Target: endoglucanase from Mytilus edulis.

Target sequence: NQKCSGNPRRYNGKSCASTTNYHDSHKGACGCGPASGDAQFGWNAGSFVAAASQMYFDSGNKGWCGQHCGQCIKLTTTGGYVPGQGGPVREGLSKTFMITNLCPNIYPNQDWCNQGSQYGGHNKYGYELHLDLENGRSQVTGMGWNNPETTWEVVNCDSEHNHDHRTPSNSMYGQCQCAHQ

Starting minibinder sequence: MEKVEKIIRSSSLTEEQKKNLIKLMKDTYNKLLKLPLSKVKKRVASYEKQFLNSFRQFKSRTGSDVNIEDVKKLLPPVMKQLGKDVLKELRRRS

A model of the two together, with the target as the first chain:
């Protein structure tokens, strides 16, 4: 059921990403919550935000304030999914997610989020990037997304925010601790 | 590393979870040994947050019955001992 092919997987010449969703109610690795404590900002829980797989987040490095914190990634569904791990969705649906968290390349998340050299630079399923999509307000499942395969591209956050306010703006990211690194 | 493993084995985690966490700590130990001595404490703190987040995301994604409060109680003493072991070895090498 995967539409992306090759090593690393591509679709119509574009790079592919795998996705899952999560909602753990805690401040992520980009520091999008009050300086003290472990809570996240309310907007983070309900927005289109994501935890990026380790190599993209910080090059496998420190696990906090990765170089791509605050970056916006436009995901476009391929219509495919990893067999047994997701479900069908119409091709060509796009939503833009800001990276506000890390998906660690370690146990127990390694199948999706480890793109290390032991797999040739991609996760178990062939993807060079994985995004774990915030679903605290059912913003992902409410779109009918069930761990879809996507293509991805870096886009301007403010432009996307003006189109769909659920994608955070740069000024909203400015509230996060890692915006000041 | 013997004390790190003992702390994990004495925990309430499942045997599979203990095995995998011990492997993770061994891998982390080796990564930490590649750092300058002055960077170890900060990196250990960063790893502690990362490991807790990893369990939280796993539980949220899969509906696992892992007890996050047990992980929160376990990680501080594990990471403290891991840091001690790393610093001891780095000092021995210098």
């Amino acid at each position: 059921n995967q539409k992306c092919s090759g090593n690393p997987r591509r679709y119509n010449g574009k790079s592919c990403a795998s996705t899952t969703n999560y909602h753990d109610s805690h401040k992520g690795a980009c520091g999008c919550g009050p300086a003290s404590g472990d809570a996240q900002f309310g907007w983070n829980a309900g927005s289109f935000v994501a935890a990026a797989s380790q190599m993209y987040f910080d090059s496998g490095n420190k696990g906090w304030c990765g170089q791509h914190c605050g970056q916006c990634i436009k995901l476009t569904t391929t219509g495919g999914y990893v067999p047994g791990q997701g479900g069908p969705v119409r091709e060509g649906l796009s939503k833009t997610f800001m990276i506000t968290n890390l998906c660690p390349n370690i146990y127990p998340n390694q199948d999706w989020c480890n793109q290390g050299s032991q797999y040739g630079g991609h996760n178990k399923y062939g993807y060079e990037l994985h995004l774990d999509l915030e679903n605290g307000r059912s913003q992902v499942t409410g779109m009918g997304w069930n761990n879809p395969e996507t293509t991805w591209e870096v886009v301007n956050c403010d432009s996307e925010h003006n189109h769909d306010h659920r994608t955070p703006s740069n000024s909203m990211y400015g509230q996060c601790q890692c915006a000041h690194q | 590393m013997e004390k790190v493993e003992k702390i994990i084995r004495s925990s309430s985690l499942t045997e599979e979870q203990k095995k995998n966490l011990i492997k993770l700590m061994k891998d982390t130990y080796n990564k930490l040994l590649k750092l300058p001595l002055s960077k170890v404490k900060k990196r250990v703190a960063s790893y502690e947050k990362q490991f807790l987040n990893s369990f939280r995301q796993f539980k949220s994604r899969t509906g696992s019955d892992v007890n996050i409060e047990d992980v929160k109680k376990l990680l501080p003493p594990v990471m403290k001992q891991l840091g001690k072991d790393v610093l001891k070895e780095l000092r021995r090498r210098s």

All structures and binding effects here were predicted by a model rather than measured, so experiments might show something different.

## Round 1: p.Phe55Ser

The binder mutation p.Phe55Ser made the modelled interaction much weaker than that of the starting design. In helix 3, Phe55 had rested against the target's loop residues Tyr107 and Pro108, whereas the serine variant could not be placed reliably. A small polar side chain probably could not replace the ring's hydrophobic packing. The starting design remained the current lead.

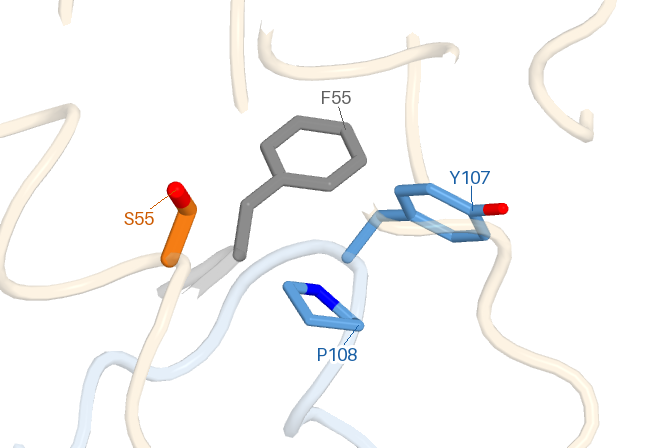
Binder p.Phe55Ser beside target Tyr107 and Pro108, with the old side chain gray, the new one orange and target residues blue. The close-ups each come from a single predicted structure, whose polar contacts are dashed; a bond that most other predictions lack is treated as absent in the text.

## Round 2: p.Lys88Ala

With p.Lys88Ala, predicted binding was essentially unchanged, and the mutation was not kept. Neither side chain at this helix 4 position made lasting contact with the target. Some contacts shifted along binder helix 3, with no apparent net effect.

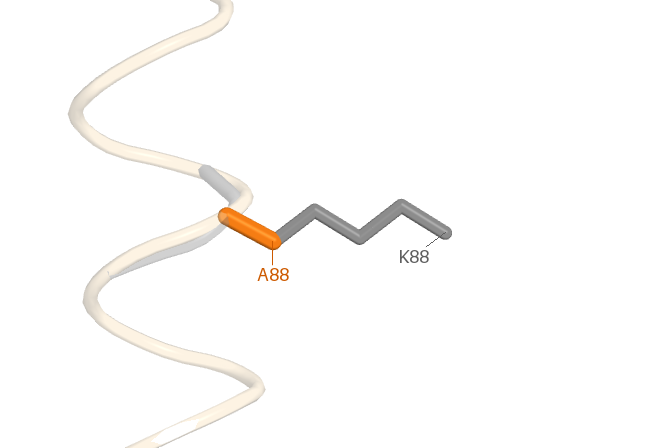
Binder p.Lys88Ala, with the old binder overlaid on the new pose and no target residue near enough to draw.

## Round 3: p.Arg56His

The modelled interaction got weaker with p.Arg56His, so the current lead stood. From helix 3, Arg56 had lain against target Asp24 and His26, hydrogen-bonded to that histidine and formed a salt bridge with target Asp38. The variant had no dependable binding position. Histidine, shorter and mostly uncharged, probably suited this acidic patch less well.

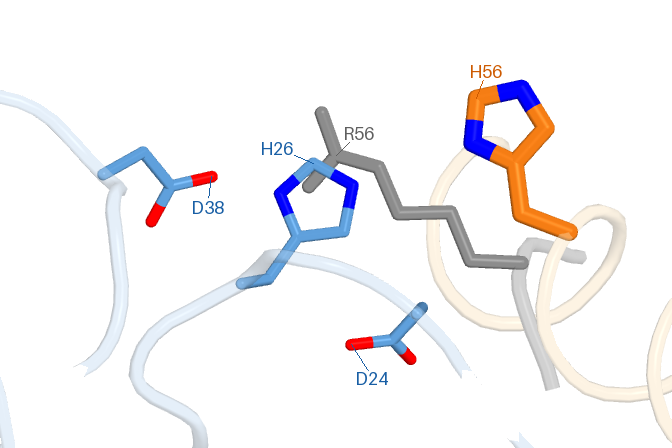
Binder p.Arg56His with target Asp24, His26 and Asp38.

## Round 4: p.Lys31Glu

In helix 2, p.Lys31Glu strengthened the modelled interaction and entered the current lead. Neither residue touched the target consistently, so the contacts did not explain the gain. The charge reversal may have affected longer-range electrostatics or the binder's own helix.

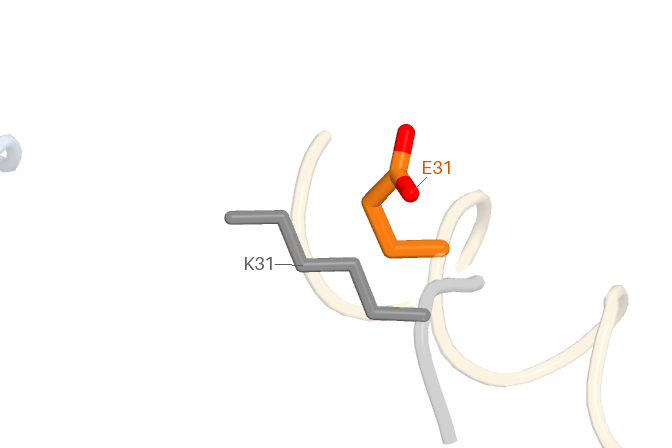
Binder p.Lys31Glu, with no target residue close enough to show.

## Round 5: p.Glu31Asp and p.Ser54Ala

Together, p.Glu31Asp and p.Ser54Ala left predicted binding about level, and neither was carried forward. Binder position 31 stayed off the interface. In helix 3, Ser54 had hydrogen-bonded to target Asn109 and the backbone of target Ile106 and Tyr107. Alanine lost these bonds but still fitted against target Pro104 and Ile106. New contacts elsewhere, including a hydrogen bond from binder Asn53 to target Asn101, may have compensated.

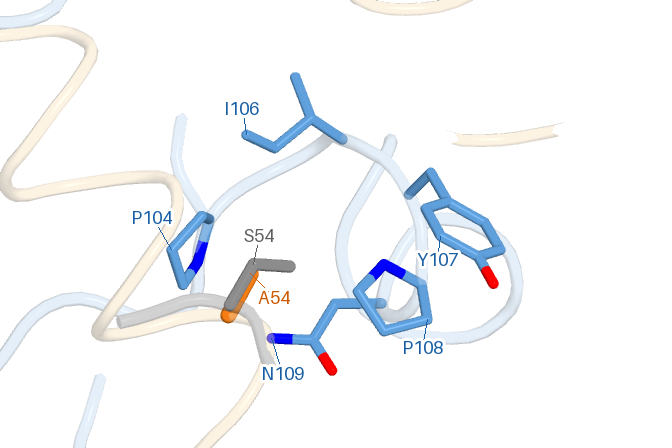
Binder p.Ser54Ala with target Pro104 and Ile106 through Asn109.

## Round 6: p.Glu31Asp

On its own, p.Glu31Asp made no appreciable difference to the modelled interaction, and Glu31 stayed. Both acidic residues lacked a stable target contact. Their similar outcomes suggested that charge mattered more than length here.

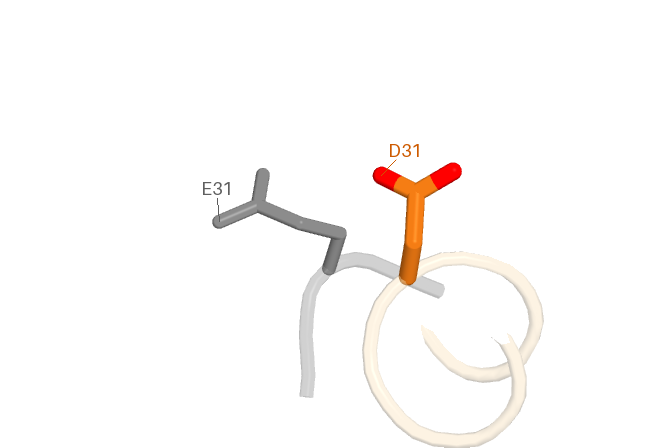
Binder p.Glu31Asp, with no target residue within drawing distance.

## Round 7: p.Ser46Phe

Predicted binding held steady after p.Ser46Phe in helix 3, leaving the current lead unchanged. Serine's hydrogen bond to the backbone of target Lys62 gave way to ring packing along the target loop of Lys62, Gly63 and Trp64. The added surface contact may have roughly offset the lost bond.

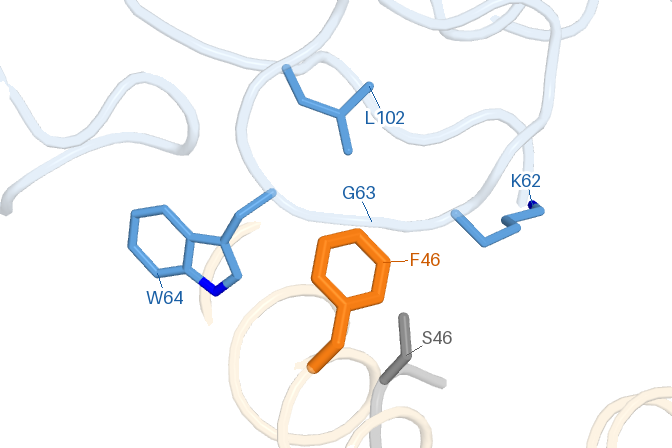
Binder p.Ser46Phe with target Lys62, Gly63, Trp64 and Leu102.

## Round 8: p.Gln50Met

The helix 3 mutation p.Gln50Met is expected to help binding, and it joined the current lead. Glutamine had hydrogen-bonded to target Gln54 while touching target Pro104 and Ile106. Methionine gave up the bond, kept the packing and also reached target Leu102. Its flexible, nonpolar chain was probably a better match for this hydrophobic patch.

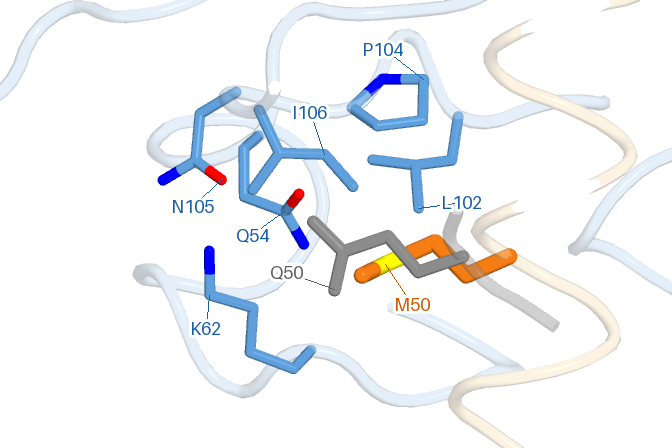
Binder p.Gln50Met among target residues including Gln54, Leu102, Pro104 and Ile106.

## Round 9: p.Ser54Met

After p.Ser54Met, the modelled interaction became far weaker, and the mutation was dropped. Binder Ser54 had nestled against target Pro104 and Ile106, hydrogen-bonding to target Asn109 and the Tyr107 backbone. No reliable complex emerged with methionine. Since alanine had been tolerated in round 5, crowding seemed a likelier cause than lost hydrogen bonds.

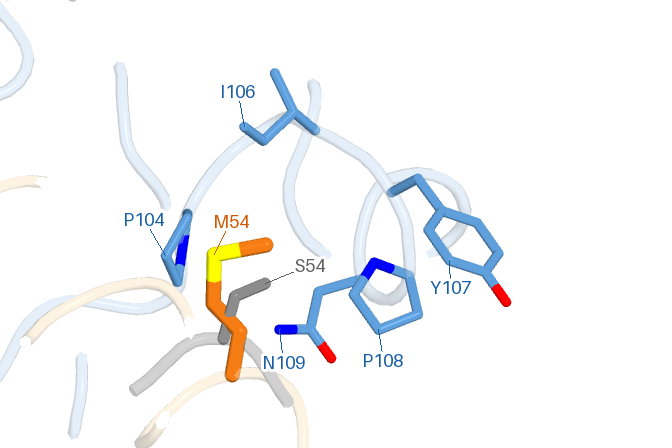
Binder p.Ser54Met with target Pro104 and Ile106 through Asn109.

## Round 10: p.Asn53Leu and p.Phe58Trp

Combining p.Asn53Leu and p.Phe58Trp in helix 3 gave a stronger modelled interaction, and both entered the current lead. Binder Asn53 had only grazed target Lys27, whereas leucine settled against target Leu102 and Pro104. Binder Trp58 met target Pro108, as phenylalanine had. Either the added nonpolar contact or the broader ring could have contributed, but their effects were not separated.

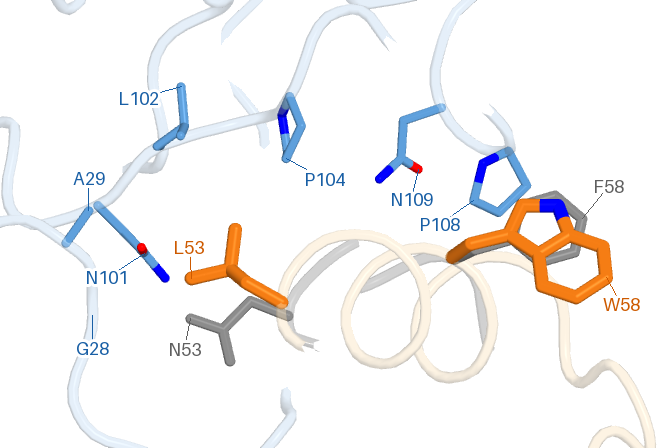
Binder p.Asn53Leu and p.Phe58Trp with target residues including Leu102, Pro104 and Pro108.

## Round 11: p.Leu24Ile

In helix 2, p.Leu24Ile was neutral for predicted binding and was set aside. Leucine had contacted target Ile106, while isoleucine contacted neighbouring Tyr107. Binder Asn20 gained a hydrogen bond to that tyrosine, and binder Met50 lost touch with target Leu102. The altered branching seemed to redistribute contacts without improving the fit.

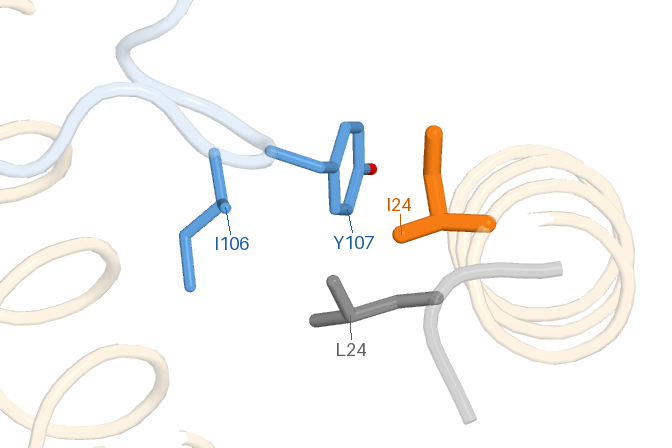
Binder p.Leu24Ile beside target Ile106 and Tyr107.

## Round 12: p.Arg61Lys

The modelled interaction was about as strong with p.Arg61Lys, so helix 3 kept its arginine. Both long, basic side chains lay against target Thr20 and Trp112 and hydrogen-bonded to target Asn109. Lysine added a salt bridge to target Asp132, but binder Arg56 lost its bridge to target Asp38, possibly cancelling the benefit.

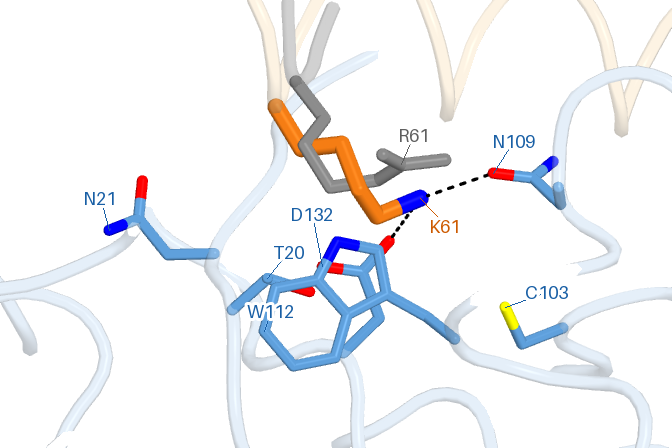
Binder p.Arg61Lys with target residues including Thr20, Asn109, Trp112 and Asp132.

## Round 13: p.Ser54Ala

Tried alone, p.Ser54Ala left predicted binding much the same, and the current lead retained serine. Alanine contacted target Pro104 and Asn109 but lacked serine's hydrogen bonds to target Asn109 and the Tyr107 backbone. Small size therefore appeared more important here than the hydroxyl group.

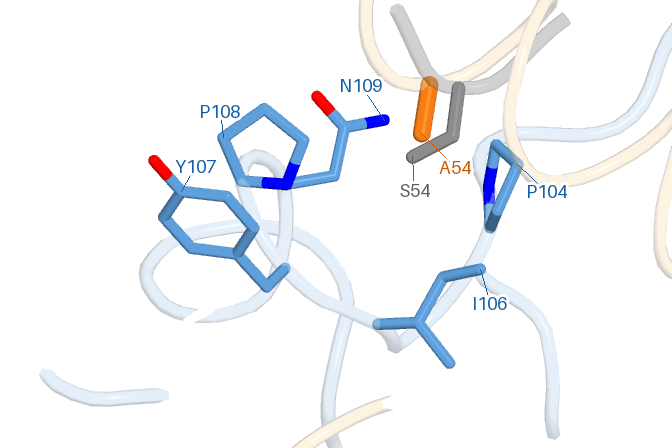
Binder p.Ser54Ala beside target Pro104 and Ile106 through Asn109.

## Round 14: p.Leu53Asn and p.Ser54Leu

The pair p.Leu53Asn and p.Ser54Leu is expected to hurt binding severely, and it was discarded. Binder Leu53 had covered target Leu102 and Pro104, with binder Ser54 hydrogen-bonded to the same loop. The variant's placement was too uncertain to assign contacts. Bulk at position 54 was a plausible cause, as in round 9, although losing the nonpolar side chain at 53 may have contributed.

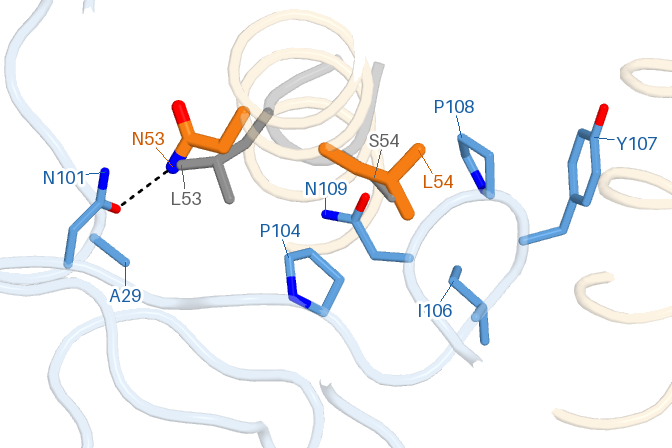
Binder p.Leu53Asn and p.Ser54Leu with target residues including Asn101, Pro104, Tyr107 and Asn109.

## Round 15: p.Glu31Asp and p.Ser46Ile

With p.Glu31Asp and p.Ser46Ile, the modelled interaction got slightly stronger, and both passed into the current lead. Binder position 31 still made no lasting target contact. At binder position 46, a hydrogen bond to the backbone of target Lys62 was exchanged for packing against target Gly63. Aspartate's neutrality in round 6 hinted that isoleucine supplied the small gain, but isoleucine was not tested alone.

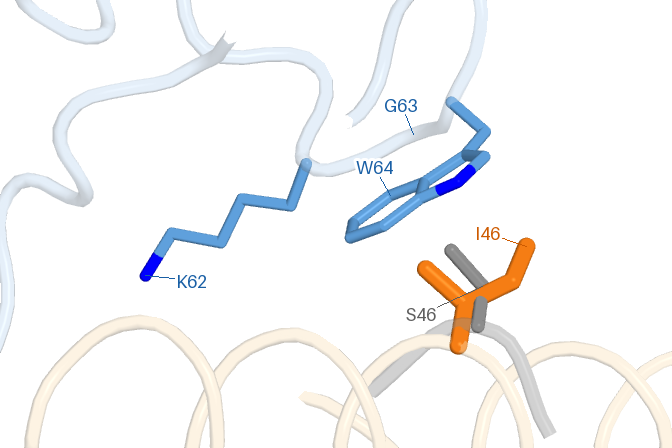
Binder p.Ser46Ile with target Lys62, Gly63 and Trp64.

## Round 16: p.Phe51Tyr

No clear change in predicted binding followed p.Phe51Tyr in helix 3, and phenylalanine stayed. Either ring leaned on target Ile106, suggesting that the aromatic surface did the work and the hydroxyl added little.

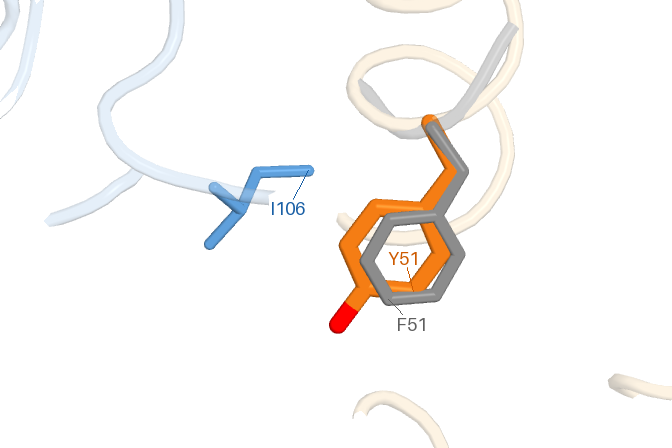
Binder p.Phe51Tyr beside target Ile106.

## Round 17: p.Leu24Ser

The mutation p.Leu24Ser made the modelled interaction stronger and was taken into the current lead. Leucine had pressed against target Ile106, whereas serine only brushed target Ile106 and Tyr107. Elsewhere, binder Leu21 reached target Tyr107, and binder Arg43 touched target Lys62 and hydrogen-bonded to the backbone of target Asn61. Binder Met50 and Leu53 lost contact with target Leu102 and Trp64, respectively. A smaller residue may have let the helices settle differently, though the contacts did not clearly explain the gain.

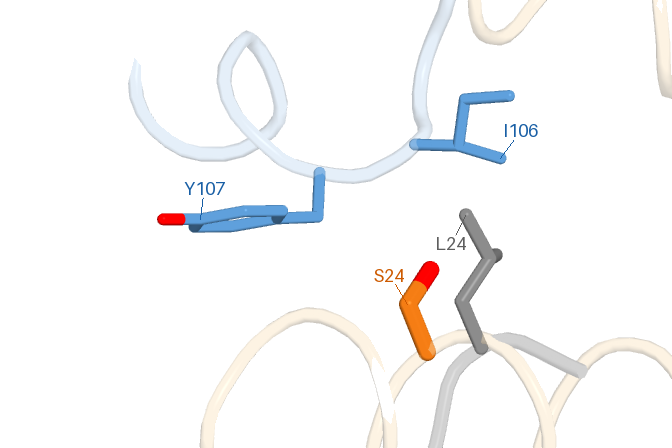
Binder p.Leu24Ser beside target Ile106 and Tyr107.

## The final design

The round 17 variant ranked best overall, with a modelled interaction far stronger than the start's and a confidently predicted interface. It carried p.Leu24Ser, p.Lys31Asp, p.Ser46Ile, p.Gln50Met, p.Asn53Leu and p.Phe58Trp.

Final sequence: MEKVEKIIRSSSLTEEQKKNLIKSMKDTYNDLLKLPLSKVKKRVAIYEKMFLLSFRQWKSRTGSDVNIEDVKKLLPPVMKQLGKDVLKELRRRS

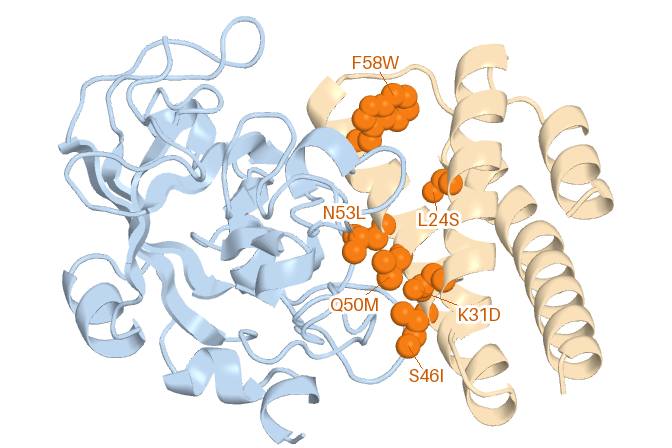
The whole final complex, with the target pale blue, the binder pale orange and side chains that differ from the start as orange spheres.

## What the predictions favored

The predictions favored an interface carried by binder helix 3, with a largely nonpolar face against the target loop around Pro104 to Pro108. Binder Met50 and Leu53 supplied aliphatic packing, while positions 51, 55 and 58 supplied aromatic rings. Among them, position 54 needed a small residue, serine or alanine.

Around that core, long basic side chains suited the binder: arginine at 56 for target Asp38 and His26, and arginine or lysine at 61 near target Asn109 and Asp132. Binder Gln57 and Ser60 hydrogen-bonded to the target backbone but were never varied. Binder position 46 was permissive, with perhaps a slight preference for isoleucine. In helix 2, the predictions preferred serine at 24 and an acidic residue at 31, despite little or no direct contact.

The binder changes to avoid, by these predictions, were adding bulk at 54, replacing the ring at 55 with a small polar group, and exchanging Arg56 for the shorter, mostly neutral histidine.